How does an antibody grip a helical surface crowded with carboxylates? Acidic side chains are costly to pull out of water unless they find polar partners, and the nonpolar groups scattered among them need a different kind of company. That is the problem at this site on large ribosomal subunit protein uL29.

Target sequence: MTILHPSEIRDMTPAEREAELEELETELLNSKAVQAAGGAPEDPGRIKEIRRAIARIKTIQREEGDLE

Starting antibody Fv: VH: EVQLVESGGGLVQPGGSLRLSCAASGFSSSKSDVHWVRQAPGKGLEWVASIKLDGGDTSYADSVKGRFTISADTSKNTAYLQMNSLRAEDTAVYYCARTGIALSRSRAFAYWGQGTLVTVSS VL: DIQMTQSPSSLSASVGDRVTITCRASQSIDSELAWYQQKPGKAPKLLIYSASILRSGVPSRFSGSRSGTDFTLTISSLQPEDFATYYCQQTVSTPYTFGQGTKVEIK

A model of the two together, with the target as the first chain:
């Protein structure tokens, strides 16, 4: 299941989009650290959905002019 | 930045009423749930009430049902807790809390205000 | 209602110690469990959600795990800023019950 639909992201404020992006990037970084140490990923489907969500947020931030 | 600020706490006699406010800034008006959590002096956290900003559904702890009413004014980005028939055991710091947007798939309370003290004293 | 039984209620530890706090749910909550840290006079701070996912900005020495209805918060090497009270909370259904808390104190 998609964890963030584009319409949900467009409804966010710029502050919410930035907060969401920070959270997802941290989760992705922690998942990569577990893999590098030889641990099994908890949910590979979730990692894919996180990457998709990050990409969608960045695209919408650009479209909406959130970034300076 | 996203921020929650509670207000409206104070000293009130038993049987009295008080209305707490939770003003939100940096949040969109419609997507996360708002919660009230209280903490009596020296005690743990107790969930009190919730409102879903999408649809307006409310829930209450048994200890406050019939006495407390949670509501929201989305045009002001503010939630309220109307507290009636107050008792000494309602004395607590009252926090408002909200889920995050990624965290909205998780119901964890990602954002908290500073709290507002309600003292119910004879 | 889902009861959350947290143990221990308090502990004393030294900087550098490995600290383990447990929380047991009275029925299945899947992984819908959160851990919070609270310092005196401050609001709770979300550390971990979905049993094991670390909130952004939370140090990697914190971790969470699940075995059935038993949940564990671990601090791998206790730091001075980690002396606080910790709460678990189930987030499956109302009432969203908290554990009674674990106070972590300097030995």
């Amino acid at each position: 299941m998609t964890i963030l639909h584009p319409s949900e992201i467009r409804d966010m404020t710029p502050a919410e989009r930035e907060a969401e992006l920070e959270e997802l990037e941290t989760e992705l970084l922690n998942s990569k650290a577990v893999q590098a140490a030889g641990g099994a990923p908890e949910d590979p489907g979730r990692i894919k959905e996180i990457r998709r969500a990050i990409a969608r947020i960045k695209t919408i931030q650009r479209e909406e002019g959130d970034l300076e | 930045e996203v921020q929650l600020v509670e207000s409206g706490g104070g000293l009130v006699q038993p049987g009295g009423s008080l209305r707490l406010s939770c003003a939100a800034s940096g949040f969109s008006s419609s997507k996360s749930d708002v919660h009230w959590v209280r903490q009596a002096p020296g005690k743990g956290l107790e969930w009190v009430a919730s409102i879903k900003l999408d649809g307006g559904d409310t829930s209450y702890a048994d200890s406050v049902k019939g006495r407390f009413t949670i509501s929201a004014d989305t045009s002001k980005n503010t939630a309220y807790l109307q507290m009636n028939s107050l008792r000494a055991e309602d004395t607590a710091v009252y926090y408002c809390a909200r889920t995050g947007i990624a965290l909205s798939r998780s119901r964890a309370f990602a954002y908290w205000g500073q709290g507002t003290l309600v003292t119910v004293s004879s | 209602d889902i009861q959350m039984t947290q143990s221990p209620s308090s502990l004393s530890a030294s900087v550098g110690d490995r600290v383990t706090i447990t929380c047991r749910a009275s029925q299945s909550i899947d992984s819908e469990l959160a851990w919070y840290q609270q310092k005196p006079g401050k609001a709770p701070k979300l550390l971990i959600y979905s049993a094991s996912i670390l909130r952004s900005g939370v140090p990697s020495r914190f971790s969470g795990s699940r075995s059935g209805t038993d949940f564990t918060l671990t601090i791998s090497s206790l730091q001075p800023e980690d002396f606080a009270t910790y709460y678990c909370q189930q987030t499956v259904s109302t009432p969203y019950t908290f554990g009674q808390g674990t106070k972590v104190e300097i030995k």

All structures and binding outcomes here are computed, and none is measured. Numbering runs sequentially along each chain rather than by an antibody scheme. Binder residues are marked VH or VL, and unmarked residues belong to the target. Each variant is compared with the parent sequence, the best design up to that point.

## Variant 1

Does VH S29N make this Fv a better binder? No, it is predicted to be about the same. This CDR-H1 serine has no steady target contact, and the asparagine cannot be placed reliably. The parent sequence stays.

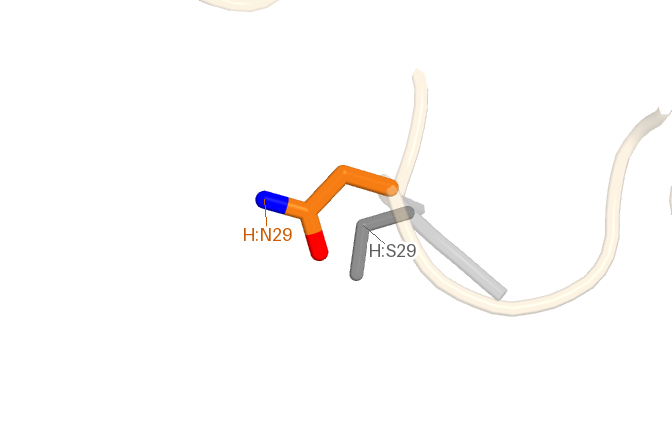
VH S29N, with the old side chain gray and the new one orange; target residues, blue in other close-ups, are too distant to be drawn. In every panel, a dashed line is a polar contact in that particular model; only those that persist from model to model count as bonds in the text.

## Variant 2

Is VH S28L + I101H + A102I worse at binding than the parent sequence? Yes, it is computed to be worse. In the parent, VH S28 hydrogen-bonds to E16, VH I101 rests against M12 and E16, and the VH A102 backbone bonds to E20. The variant's pose is uncertain, so no single swap can be blamed. All three are dropped.

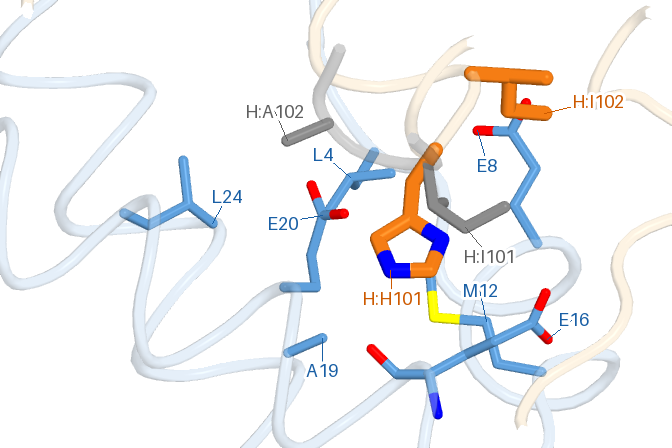
VH I101H + A102I laid onto the parent's pose, near L4, M12, E16 and E20.

## Variant 3

May I ask whether VH S28R + VH G100M + VL S31N is bad news for binding? No, the prediction is good news, and this becomes the parent sequence.

VH R28 gives up serine's side-chain bond to E16 but keeps the backbone one, lies against T13, and hydrogen-bonds to the backbone of D11 and M12, despite the like charge of R17 nearby. In CDR-H3, where glycine has no steady contact, VH M100 covers A19, E20 and E23. VH V2, VH F27 and VH S29 also gain contacts with E16, while VL 31 stays unengaged. Arginine suits backbone carbonyls and methionine suits the carbon stems of glutamates, so both plausibly help, though neither is isolated here.

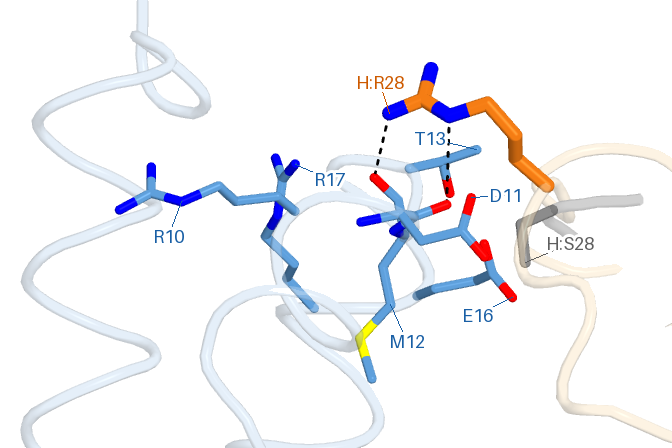
VH S28R beside D11, M12, T13, E16 and R17.

## Variant 4

What's the verdict on VH G26M + S29K? Unfavorable, with weaker predicted binding, so neither is kept. The parent uses the backbones of VH G26 and VH S29 to bond to T13 and E16, respectively. Larger side chains might disturb this loop, but there is no dependable pose to show it.

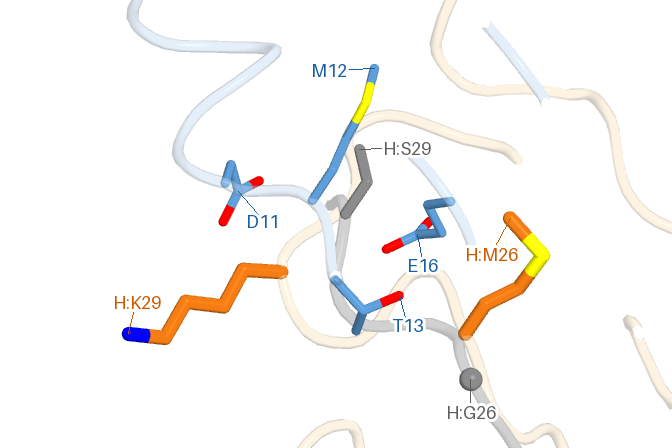
VH G26M + S29K laid onto the parent's pose, near D11, M12, T13 and E16.

## Variant 5

Does VH R28L improve the binder? No, it is predicted to weaken it, and arginine stays. The new pose is uncertain, but a leucine side chain cannot donate arginine's hydrogen bonds to the D11 and M12 backbone, which is a likely cause.

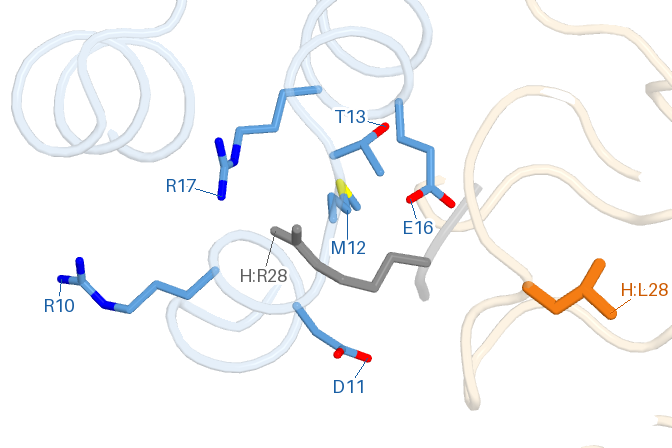
VH R28L laid onto the parent's pose, beside D11, M12 and T13.

## Variant 6

Does VH Y111G + VL R55I bind less well than the parent sequence? Yes, by prediction it does, and it is discarded. VH Y111 only grazes A19, whereas VL R55 forms a salt bridge with E23. Isoleucine cannot supply that charge and glycine may loosen CDR-H3, but with paired swaps and no reliable pose, the cause stays open.

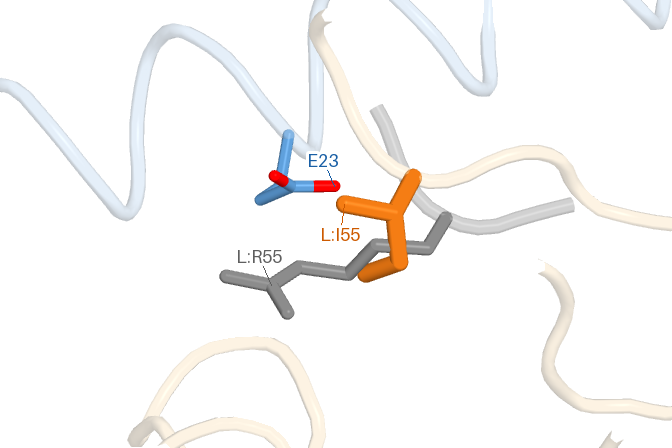
VL R55I beside E23.

## Variant 7

Might VH R28H be bad news for binding? Yes, the computed result is worse, so arginine again remains. Histidine keeps the backbone bond to E16 and both bonds to and packs against D11, but loses the M12 and T13 contacts. Polarity alone seems insufficient, and arginine's reach and multiple donors probably matter.

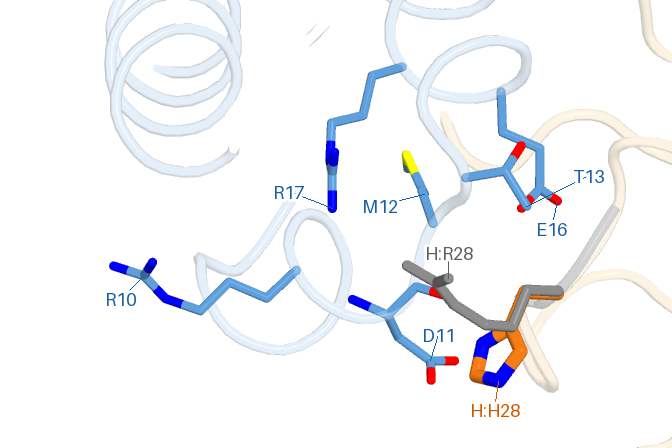
VH R28H beside D11, M12, T13 and E16.

## Variant 8

How does VH S104R fare? Favorably: predicted binding improves, and the swap is carried forward. The serine hydrogen-bonds to R46, while the arginine has no steady partner in this model, so direct contacts do not explain the gain. Longer-range attraction to the acidic surface is one possibility.

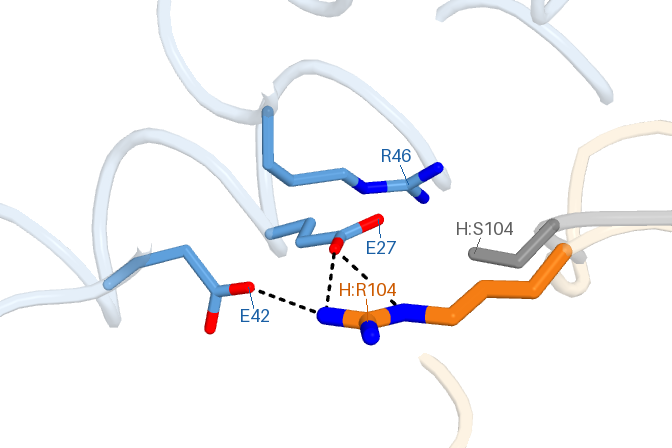
VH S104R with E27, E42 and R46.

## Variant 9

Does VH R28M + S30D make a better binder? No, a far worse one is predicted, and it is set aside. In the parent, VH R28 now bonds to the backbone of R10, D11 and M12, and VH S30 bonds to D11. Methionine lacks arginine's donors, and aspartate may repel D11. Either could hurt, though the variant's pose is unresolved.

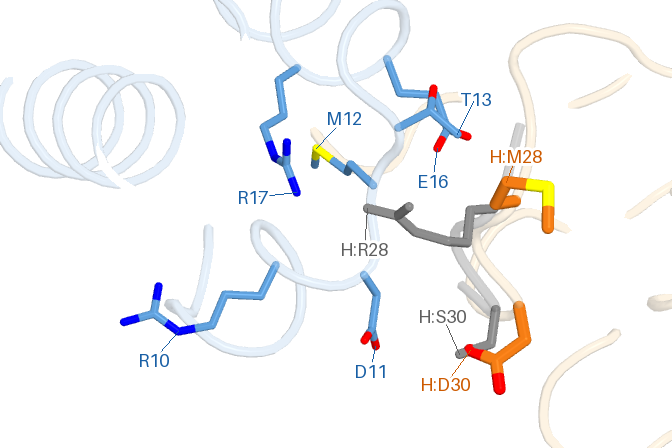
VH R28M + S30D near R10, D11, M12 and E16.

## Variant 10

Is VH R105N worse at binding than the parent sequence? No, it is modelled as roughly equivalent, and is not adopted. Arginine's packing against M1 disappears, while VH A102 picks up contact with L4. Positive charge apparently does not help at every position.

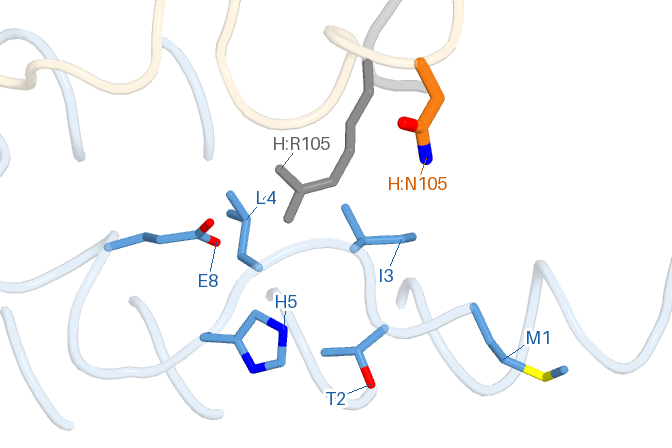
VH R105N near M1, I3, L4 and E8.

## Variant 11

May I ask if VH R28S + M100G spells trouble? Yes, predicted binding is far worse, and the parent sequence stands. Serine bonds to E16 but leaves the R10 to T13 stretch, and glycine merely brushes E20 where methionine covers three residues. The backbone bonds from VH S29 to E16 and VH S30 to D11 also go. This double reversion supports the pair's importance without separating their shares.

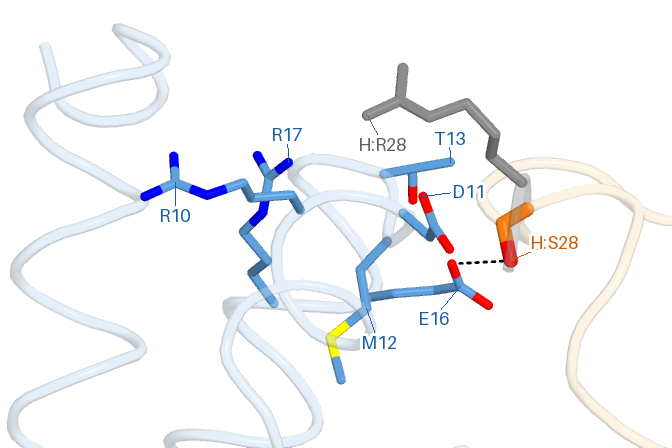
VH R28S beside R10, D11, M12, T13 and E16.

## Variant 12

What's the verdict on VL E32L? Favorable, with better computed binding, so it joins the parent sequence. Neither side chain at this CDR-L1 position touches the target steadily, and the contacts offer no explanation. Removing a negative charge may ease repulsion from the acidic target.

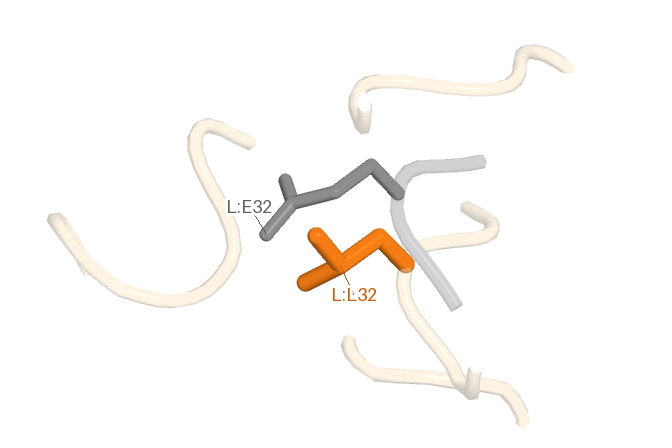
VL E32L, with no target residue close enough to be drawn.

## Variant 13

Does VH S29Y + VH M100H + VL L54H strengthen binding? No, it is predicted to weaken it, and none is retained. VH Y29 reaches E8 but loses serine's side-chain bond to E16. VH H100 gains hydrogen bonds to E20 and the A19 backbone but no longer packs against A19. VL 54 skims the target either way. Elsewhere, some packing is gained, but VH S30 loses its backbone bond to D11 and VL Y49 its bond to E23. The new contacts seemingly fail to repay those displaced.

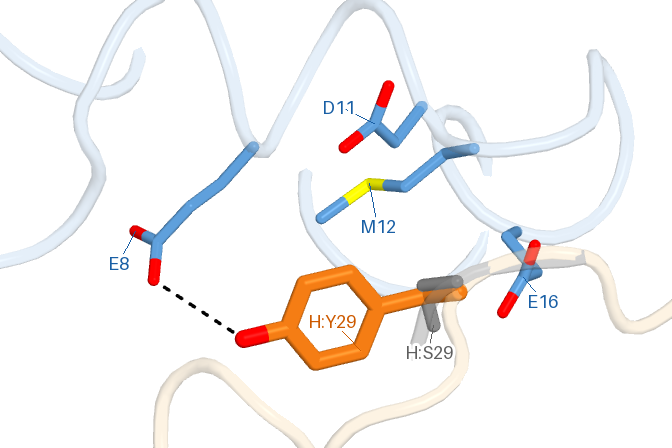
VH S29Y with E8, D11, M12 and E16.

## Variant 14

Is VH G26D a poorer binder than the parent sequence? No, the two are predicted to be about equal, and glycine stays. Aspartate adds packing against A15 and preserves the bond to T13. That bond uses the binder's backbone, which may explain the tolerance.

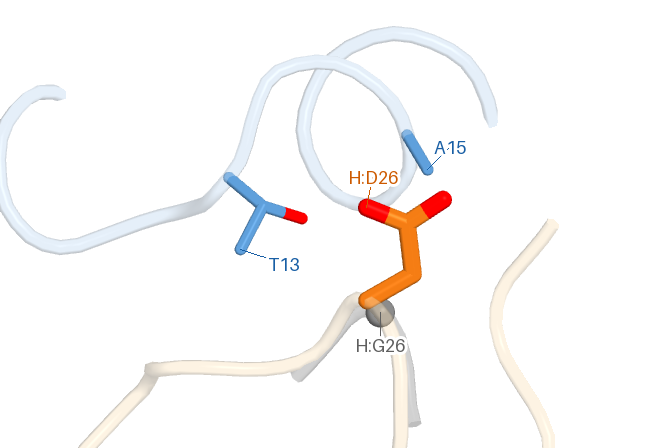
VH G26D beside T13 and A15.

## Variant 15

Would VH G26M + VL I53L be bad news for binding? Neither bad nor good in the prediction, so the parent sequence is unchanged. VH M26 keeps the T13 bond and meets A15, while VL L53 makes less contact with E27 than isoleucine does. Hydrogen bonds from VH S29 to E16 and VL Y49 to E23 lapse. Tolerance of methionine here casts suspicion on VH S29K in variant 4, although the backgrounds differ.

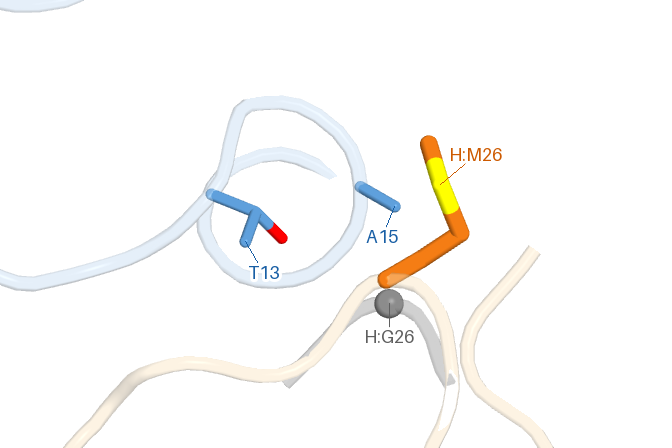
VH G26M beside T13 and A15.

## Variant 16

How does VH S29N + I101L turn out? Favorably: modelled binding improves, and both swaps are kept. VH N29 retains both bonds to E16 and adds a backbone-to-backbone bond with D11, as VH S30 loses its own backbone bond there. VH L101, like isoleucine, sits against L4 and M12 and bonds through its backbone to E20. VH K31 gains a salt bridge with E8, and VH R28 gains packing against D11. VH S29N alone is neutral in the starting design, so the gain could reflect leucine, the pairing or the changed background.

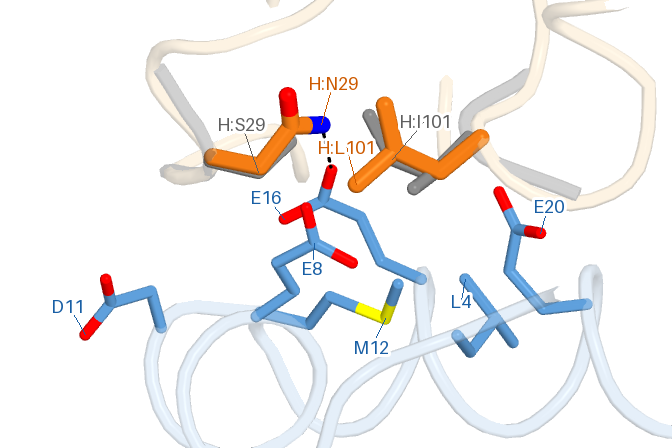
VH S29N + I101L among L4, E8, D11, M12, E16 and E20.

## Variant 17

Does VH L103T make this a better binder? Yes, it is predicted to, and the swap is adopted. Leucine presses against E23, whereas threonine hardly reaches it. Lost contact does not itself explain a gain, but a smaller, polar neighbor may leave the carboxylate better solvated.

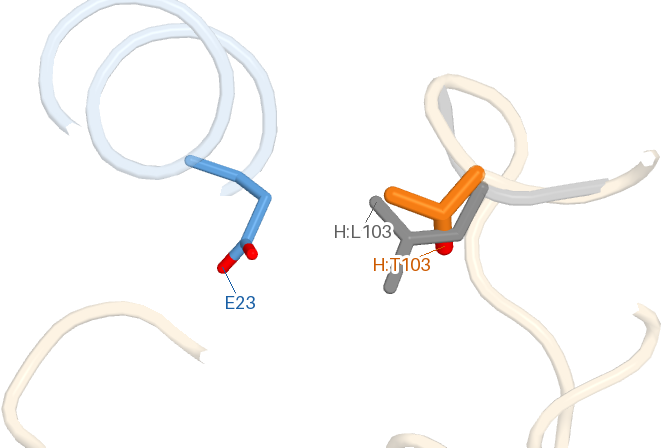
VH L103T beside E23.

## Variant 18

Is VH M100V + L101T worse at binding than the parent sequence? Yes, far worse by prediction, and it is rejected. Valine may be too short to span A19, E20 and E23 as methionine does, and threonine too small and polar to replace leucine against L4 and M12. No trustworthy pose is available to test either idea.

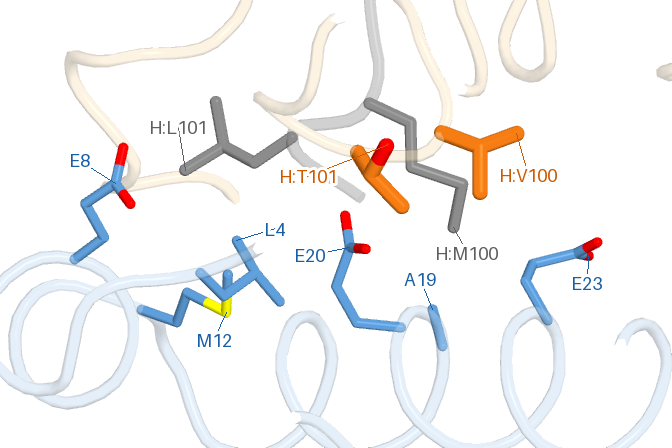
VH M100V + L101T near L4, M12, A19, E20 and E23.

## What the target wants

The best design is variant 17, predicted to bind far better than the start. It carries VH S28R + S29N + G100M + I101L + L103T + S104R and VL S31N + E32L, and its interface is modelled with confidence.

Final sequence: VH: EVQLVESGGGLVQPGGSLRLSCAASGFRNSKSDVHWVRQAPGKGLEWVASIKLDGGDTSYADSVKGRFTISADTSKNTAYLQMNSLRAEDTAVYYCARTMLATRRSRAFAYWGQGTLVTVSS VL: DIQMTQSPSSLSASVGDRVTITCRASQSIDNLLAWYQQKPGKAPKLLIYSASILRSGVPSRFSGSRSGTDFTLTISSLQPEDFATYYCQQTVSTPYTFGQGTKVEIK

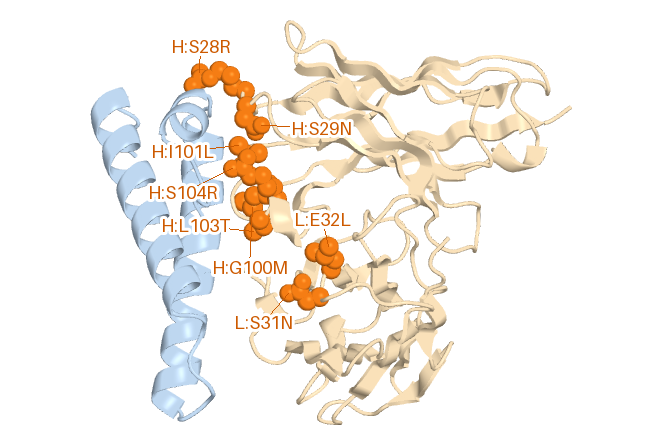
The final complex, with the target pale blue, the binder pale orange and side chains that differ from the start as orange spheres.

In CDR-H1, the predictions favor arginine at VH 28, bonding to the backbone of R10, D11 and M12, and a compact polar residue at VH 29 to engage E16. VH 26 bonds through its backbone and is more tolerant.

In CDR-H3, they favor a long, flexible nonpolar side chain at VH 100 across A19, E20 and E23, an aliphatic one at VH 101 against L4 and M12, and threonine over leucine at VH 103.

Around this core, the final model pairs acids with partners: E8 with VH K31 and VH R104, and E23 with VL Y49, VL R55 and VL S56. Leucine is preferred to glutamate at VL 32, even without direct contact.

The clearest thing to avoid is replacing VH R28. Combined swaps also caution against shortening VH 100, making VH 101 polar, putting lysine or tyrosine at VH 29 or an acid at VH 30, and removing the VL R55 salt bridge.